# Varying an antibody Fv against peptidase inhibitor I78

The starting design was an antibody Fv set against a helix and adjoining loop of peptidase inhibitor I78 from Lysobacter.

Target sequence, possibly one domain of the protein: MAADAQTAATDTTTTGAADTTTTNSTVGGCNADAARSVVGQMASPDVIDQARLAAGAETARTLKPGQAVTMEFNGNRLNLDVDAGNTVTNVRCG

Starting design: VH: QVQLQESGPGLVKPSETLSLTCTVSGFSDSNLVVHWVRQAPGKGLEWLGVINLKGPTRYNTPFTSRLTISVDTSKNQFSLKLSSVTAADTAVYYCARGSVSYMDHWGQGTLVTVSS VL: EIVLTQSPDFQSVTPKEKVTITCRASQSVEDRLHWYQQKPDQSPKLLIKHATTLVSGIPSRFSGSGSGTDFTLTINSLEAEDAATYYCQQTESFPYTFGQGTKLEIK

Predicted structure:
Amino acid sequence: MAADAQTAATDTTTTGAADTTTTNSTVGGCNADAARSVVGQMASPDVIDQARLAAGAETARTLKPGQAVTMEFNGNRLNLDVDAGNTVTNVRCG
Amino acid sequence: QVQLQESGPGLVKPSETLSLTCTVSGFSDSNLVVHWVRQAPGKGLEWLGVINLKGPTRYNTPFTSRLTISVDTSKNQFSLKLSSVTAADTAVYYCARGSVSYMDHWGQGTLVTVSS
Amino acid sequence: EIVLTQSPDFQSVTPKEKVTITCRASQSVEDRLHWYQQKPDQSPKLLIKHATTLVSGIPSRFSGSGSGTDFTLTINSLEAEDAATYYCQQTESFPYTFGQGTKLEIK
């Protein structure tokens, strides 16, 4: 996890953890900062869908601890990191 | 009880802008989400877009250049504007609310005919 | 974008019979598939959300099943008032899409 200043880029990743990004109003882009209000909420289908709309993403997924994930970046996808209790701990694009 | 009512002119000339209003009454909160859906006569349902009271709007891809969905939060009044209409835009237009995903309350629908 | 293909397009059915309608997605939509009923000259009405969850107030003869790409709406004992067109809708990714519809008529 890094606290850093980001320029007009999307949310970035850290090593096995979350990254941050700048806010962008571009249609079809993903802005994780716009969805941060769901952090701390249970990742129900409705919460995931609200986060997706807020971020301007086309799709969203949850990522559980220990879940096998691909390394590909998808700039139109919101990732919701969740803890073992299915509570959202972070949101990031990719 | 949540109720939605579409209103607007029933006849629009080609190349003009179709404008509709959806008034939502009943209980409403900061998570109110409204969808617009249309249905050409004898055809299926076509999703146009979605807006929430404080979030970004999403449009169906073919409409991104012609469609504007907006909201007046003081009136819980949602608007749809579709520019440069042709006969292909003749349809019943619905507003609907629910989650960001599914639509559990629908307006009655209003027919808009595009004709010279 | 995700295409939903319903089957059949049309079915003439007898009351009390079991009816199944399928919806196939061009790619996985997980459980983000919803079913609507539209009677002639009426607005659509939500029946099933998230593939399997029956909406409050909908008769228990309706049920939904499936996940991923293959989904089924079942009417276990058809009533005369069930004559309508049925649509599936996916909300896994924008833009949201509907199936082409399945029209049920009563014999």

All structures and binding effects here were computed, not measured, and may be mistaken. Binder residues carry H: (heavy) or L: (light), target residues have no prefix, and numbering is sequential along each chain.

The target's hydrophobic L53 lay among H:N52, H:P56, H:R58, H:V100 and L:F94. D49 formed a hydrogen bond with H:S101 and a salt bridge with L:R32, while CDR-L3 hydrogen-bonded to R52, E58 and T59, largely through its backbone. Each candidate was made from, and compared with, the best design so far, called the parent.

## 1. H:N52S and L:R32Y

With H:N52S and L:R32Y, predicted affinity fell. The asparagine had touched L53, and the arginine had paired with D49. Serine is shorter and tyrosine uncharged, but no reliable pose emerged to show what was lost.

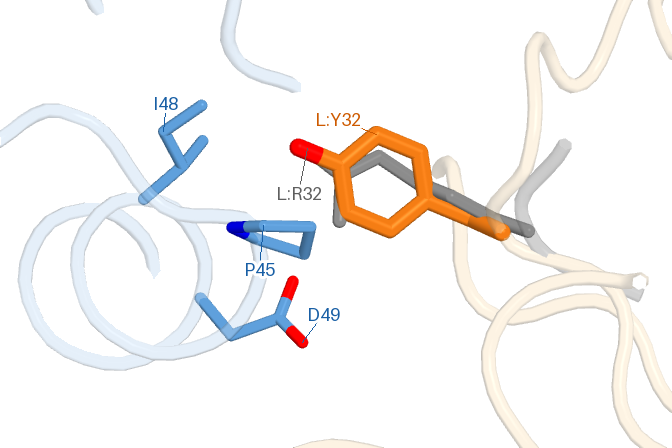
L:R32Y near P45, I48 and D49, with the old side chain gray, the new orange and target residues blue. Only one of the repeated predictions is pictured each time, with dashes for its possible hydrogen bonds; the text counts only contacts that most of the models share.

## 2. L:E92Q and L:F94H

The binder with L:E92Q and L:F94H was predicted to underperform the parent. In CDR-L3, the glutamate had hydrogen-bonded to T59, and the phenylalanine had rested against R52, L53 and E58. The candidate could not be placed confidently, leaving the cause open.

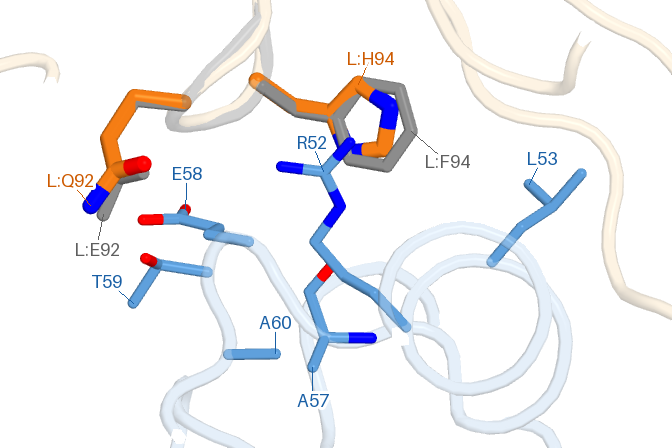
L:E92Q and L:F94H on the parent's pose, near R52, L53, E58 and T59.

## 3. H:R58K and L:E92F

When H:R58K and L:E92F were modeled, the complex was stabilized. The CDR-H2 lysine kept the hydrogen bond to the G56 backbone, though not to A57. Phenylalanine lost glutamate's hydrogen bonds and only grazed the target, while L:R32 gained contact with P45. Removing a negative charge near E58 may have helped. Both substitutions were carried forward.

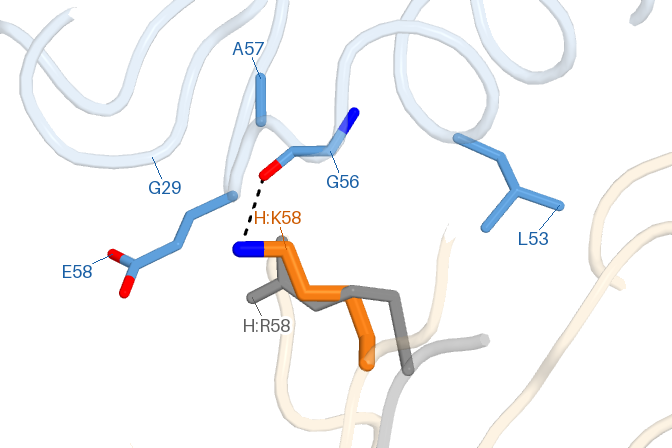
H:R58K near L53, G56 and A57.

## 4. H:K58I and L:R32Y

Predicted binding of the H:K58I and L:R32Y variant was impaired. Isoleucine, whose side chain cannot hydrogen-bond, left G56 for V27, and tyrosine met D49 without a salt bridge. The binder shifted, and L:F94 lost its R52 and L53 packing and its backbone bond to E58.

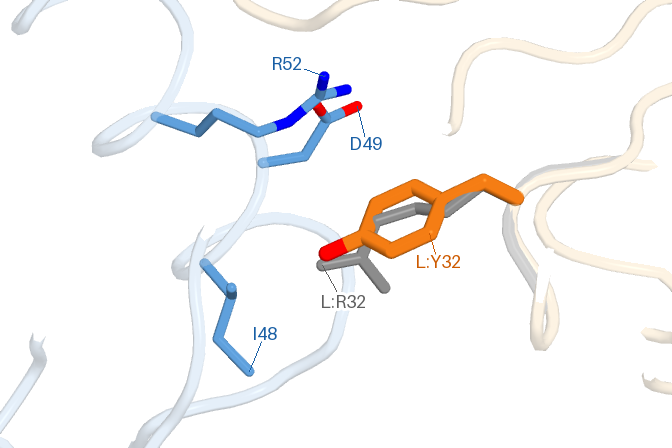
L:R32Y near I48, D49 and R52, with the parent laid onto the new pose.

## 5. L:S93Y and L:Y96N

The L:S93Y and L:Y96N mutant showed enhanced binding in the model. The new tyrosine lay against T59, which serine had only brushed, while asparagine gave up the old tyrosine's contacts with R52. L:F92 gained a backbone bond to T59 and H:K58 reached L53, but the L:R32 salt bridge disappeared. The gains apparently outweighed the losses, and this became the parent.

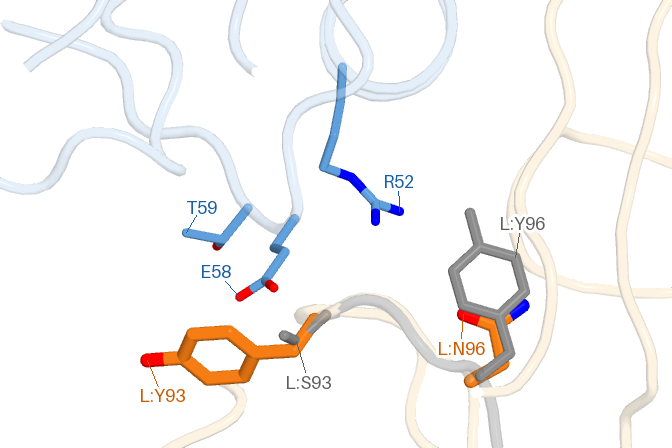
L:S93Y and L:Y96N near R52, E58 and T59.

## 6. L:F92L and L:Y93S

L:F92L and L:Y93S together lowered computed affinity. Leucine kept the backbone bond to T59, while serine lost tyrosine's packing there. Two neighboring rings went at once, so neither could be blamed alone.

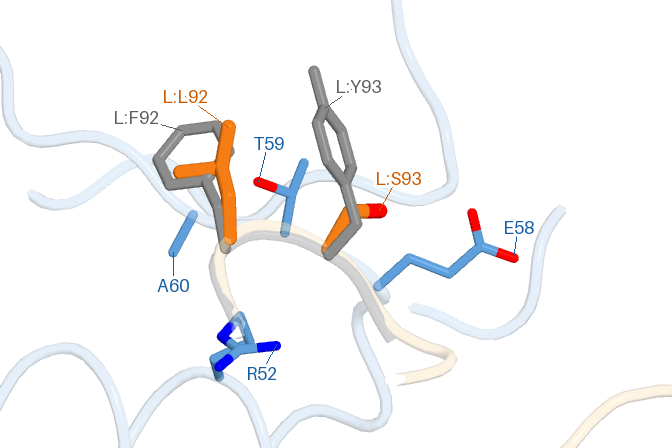
L:F92L and L:Y93S near R52, E58 and T59.

## 7. H:N52I and L:F94D

The binder with H:N52I and L:F94D fell far below the parent in predicted binding. Isoleucine made closer contact with L53, while aspartate kept the E58 backbone bond but traded the ring's packing for a salt bridge with R52. L:F92 lost its T59 bond. Burying a charge near L53 and acidic E58 may have cost more than the bridge returned.

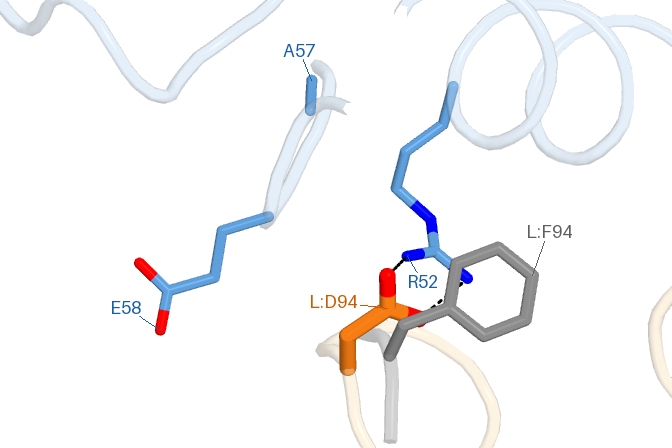
L:F94D near R52, A57 and E58, with the parent laid onto the new pose.

## 8. L:Y93A and L:F94Q

Modeling L:Y93A and L:F94Q left the complex about as stable. Alanine lost the T59 packing. Glutamine left L53 but hydrogen-bonded to R52 and kept the E58 backbone bond, suggesting that a neutral polar residue could serve here. The parent was retained.

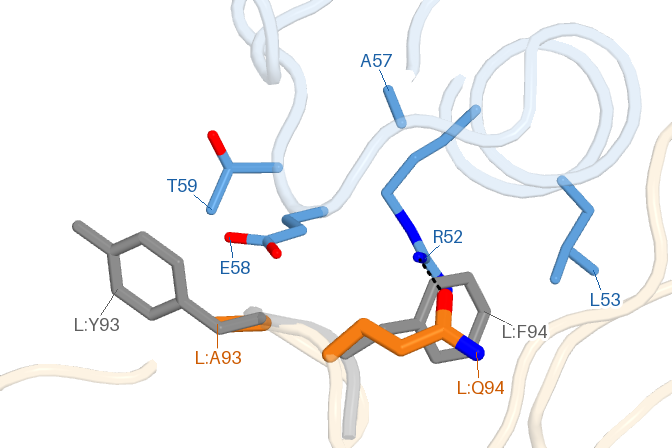
L:Y93A and L:F94Q near R52, L53, E58 and T59.

## 9. H:V50L and H:S101H

Computed binding was severely impaired by H:V50L and H:S101H. The valine had skimmed L53, and the CDR-H3 serine had hydrogen-bonded to D49. Both replacements are larger, so crowding was plausible, but there was no dependable pose to confirm it.

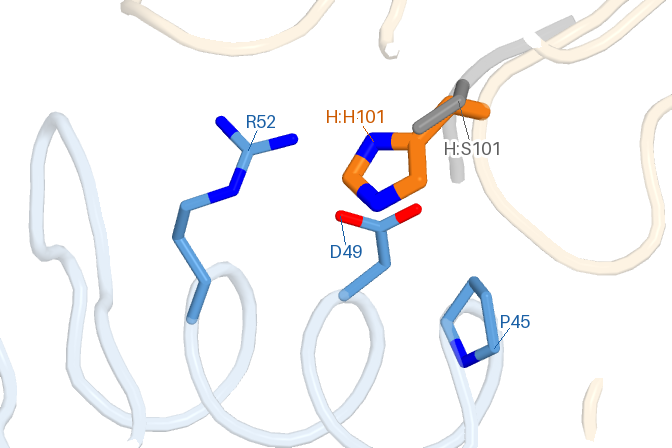
H:S101H on the parent's pose, near P45, D49 and R52.

## 10. H:P56A and L:F92W

The H:P56A and L:F92W mutant roughly preserved predicted binding. Alanine still touched L53, though not A54, and tryptophan kept the backbone bond to T59. The main contacts survived, and the parent stayed.

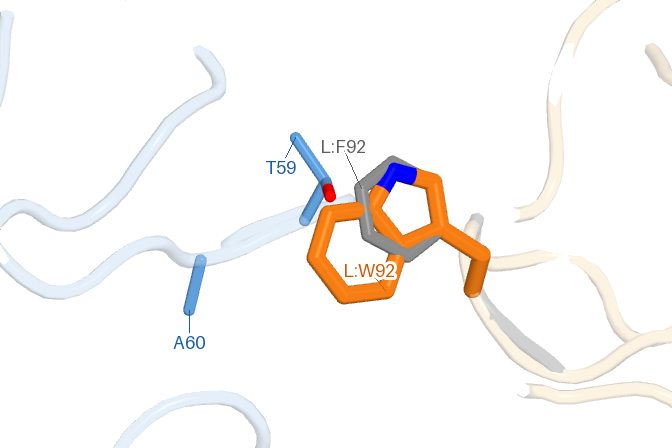
L:F92W near T59 and A60, with the parent laid onto the new pose.

## 11. H:K58R and H:S101V

With H:K58R and H:S101V, predicted affinity dropped sharply. Arginine kept the G56 bond and added a salt bridge to E58, but valine touched D49 without serine's hydrogen bond. The pose shifted, taking H:P56 and H:V100 off L53. As in candidate 9, losing the hydroxyl beside D49 may have been costly.

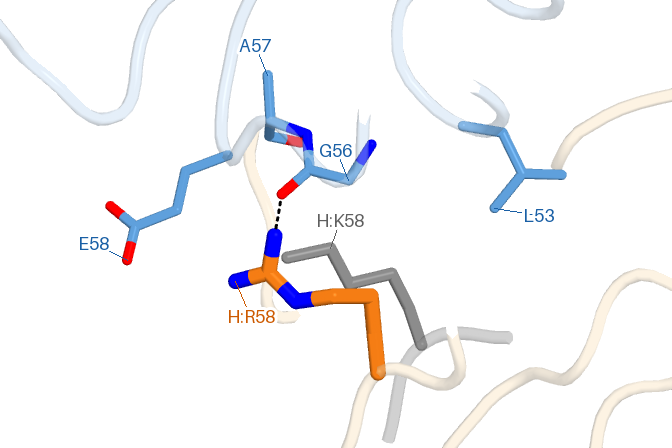
H:K58R near L53, G56 and E58.

## 12. L:F92L and L:Y93F

The binder with L:F92L and L:Y93F trailed the parent in modeled binding. Both positions kept their T59 contacts, and only H:K58 lost its packing on L53, so the contacts explained little. Leucine was, however, also present in candidate 6.

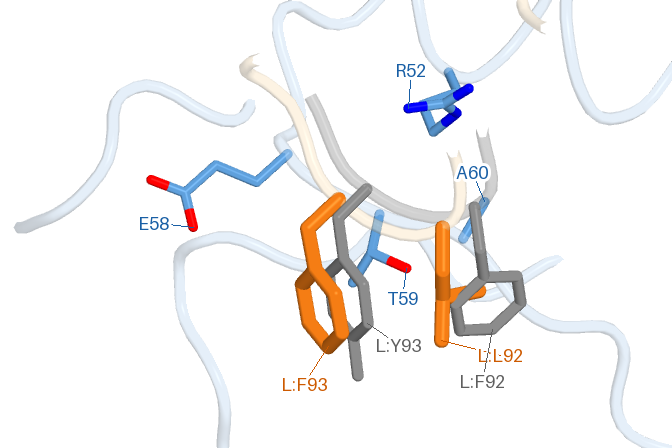
L:F92L and L:Y93F near R52, E58 and T59.

## 13. H:P56A and L:R32W

When H:P56A and L:R32W were modeled, the complex became more stable. The CDR-L1 arginine, by now scarcely in contact, gave way to a broad ring covering P45, I48 and D49. Alanine still touched L53, H:V50 joined it, and H:S101 added a backbone bond to D49. Alanine had also appeared in the neutral candidate 10, which hinted at tryptophan's contribution without isolating it. Both substitutions entered the parent.

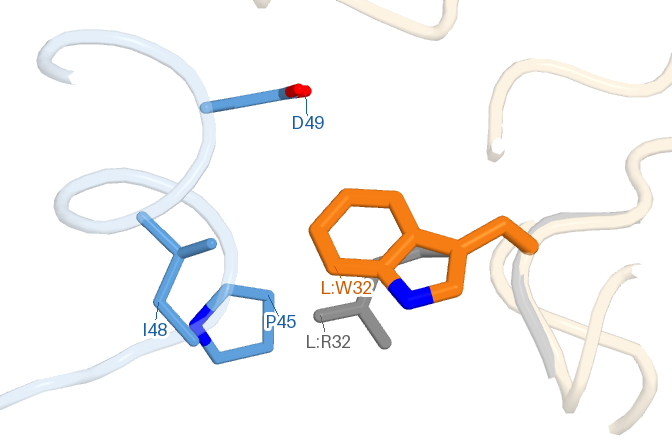
L:R32W near P45, I48 and D49, with the previous parent laid onto the new pose.

## 14. L:W32Y and L:T91S

Predicted binding of the L:W32Y and L:T91S variant was essentially unchanged. Serine kept threonine's backbone bond to R52. Tyrosine only brushed D49, so tryptophan's wider packing was apparently dispensable here. Neither substitution was kept.

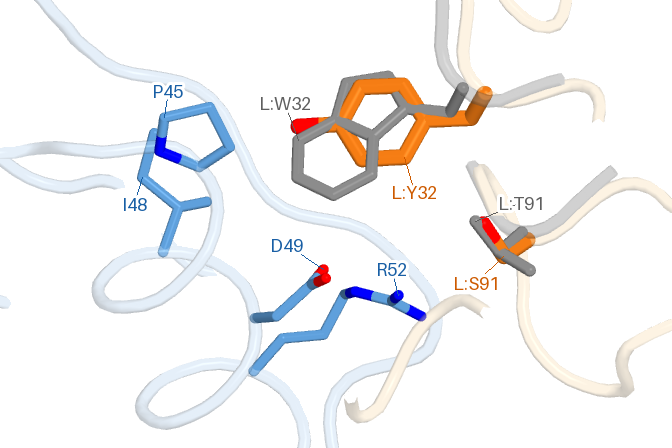
L:W32Y and L:T91S near P45, I48, D49 and R52.

## 15. H:Y59I and L:Y93R

In the H:Y59I and L:Y93R mutant, computed binding held about steady. The heavy-chain position made no lasting target contact before or after. Arginine kept the T59 packing and formed a salt bridge with E58, perhaps offset by the loss of L:F92's backbone bond. The parent remained.

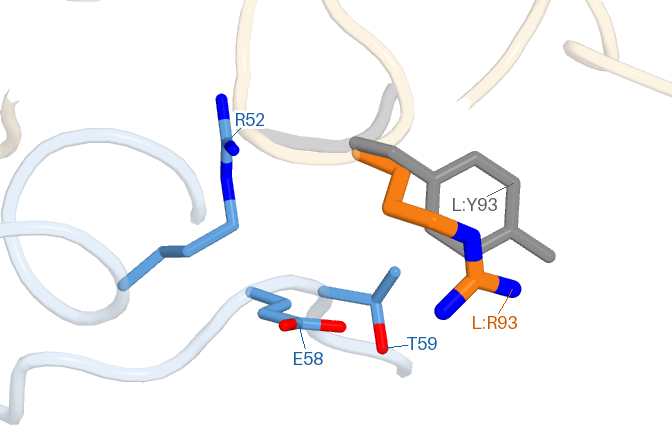
L:Y93R near R52, E58 and T59.

## 16. H:V100H and L:F92M

H:V100H and L:F92M reduced predicted affinity. Valine had spanned D49 and L53, whereas histidine touched D46, and the light-chain backbone bond moved from T59 to R52. In the shifted pose, H:N52, H:A56 and H:K58 lost their L53 packing, suggesting a poorer fit around the helix.

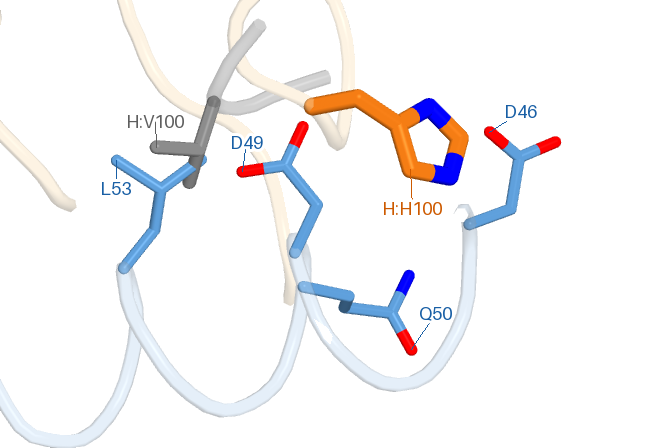
H:V100H near D46, D49 and L53, with the parent laid onto the new pose.

## 17. H:V100T and L:F94H

The binder with H:V100T and L:F94H was predicted to bind far more weakly than the parent. Threonine hydrogen-bonded to D49 and histidine kept the R52 and E58 contacts, but both left L53. Making two of its hydrophobic neighbors polar at once may explain the large loss.

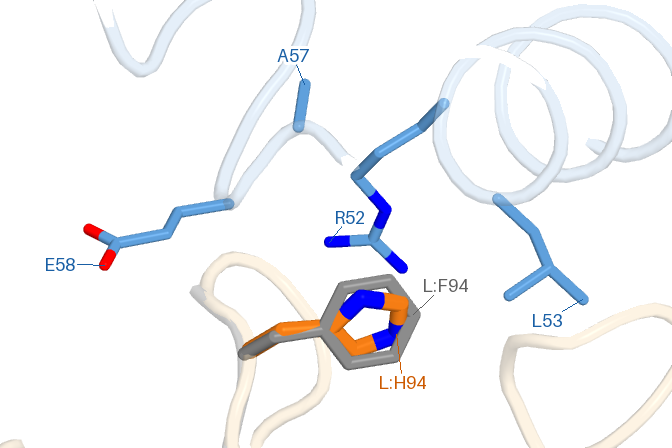
L:F94H near R52, L53 and E58, with the parent laid onto the new pose.

## The final design and the target's preferences

Candidate 13 was the best overall, with predicted binding far above the start. It carried H:P56A, H:R58K, L:R32W, L:E92F, L:S93Y and L:Y96N.

Final design: VH: QVQLQESGPGLVKPSETLSLTCTVSGFSDSNLVVHWVRQAPGKGLEWLGVINLKGATKYNTPFTSRLTISVDTSKNQFSLKLSSVTAADTAVYYCARGSVSYMDHWGQGTLVTVSS VL: EIVLTQSPDFQSVTPKEKVTITCRASQSVEDWLHWYQQKPDQSPKLLIKHATTLVSGIPSRFSGSGSGTDFTLTINSLEAEDAATYYCQQTFYFPNTFGQGTKLEIK

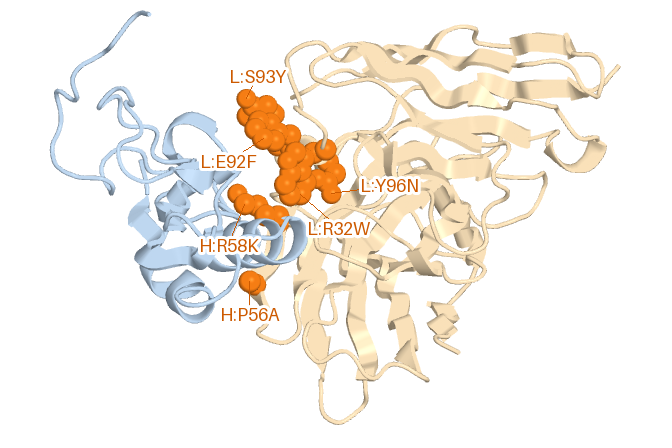
The final complex, with the target pale blue, the binder pale orange and side chains that differ from the start as orange spheres.

Because substitutions came in pairs, preferences at single positions remained inferences. The predictions favored enclosing L53 with H:V50, H:N52, H:A56, H:K58, H:V100 and L:F94, with the lysine also bonding to the G56 backbone. They favored a small hydroxyl at H:S101 for D49 and, in the later parent, an aromatic residue at L:32. Along CDR-L3, they favored backbone bonds to R52, E58 and T59, an aromatic residue at L:92, and phenylalanine or possibly glutamine at L:94, while L:93 accepted varied side chains.

The predictions disfavored pairs that replaced H:S101 with something bulkier, made H:V100 polar, put aspartate or histidine at L:94, or put leucine or methionine at L:92. New salt bridges did not rescue candidates that lost existing packing on L53.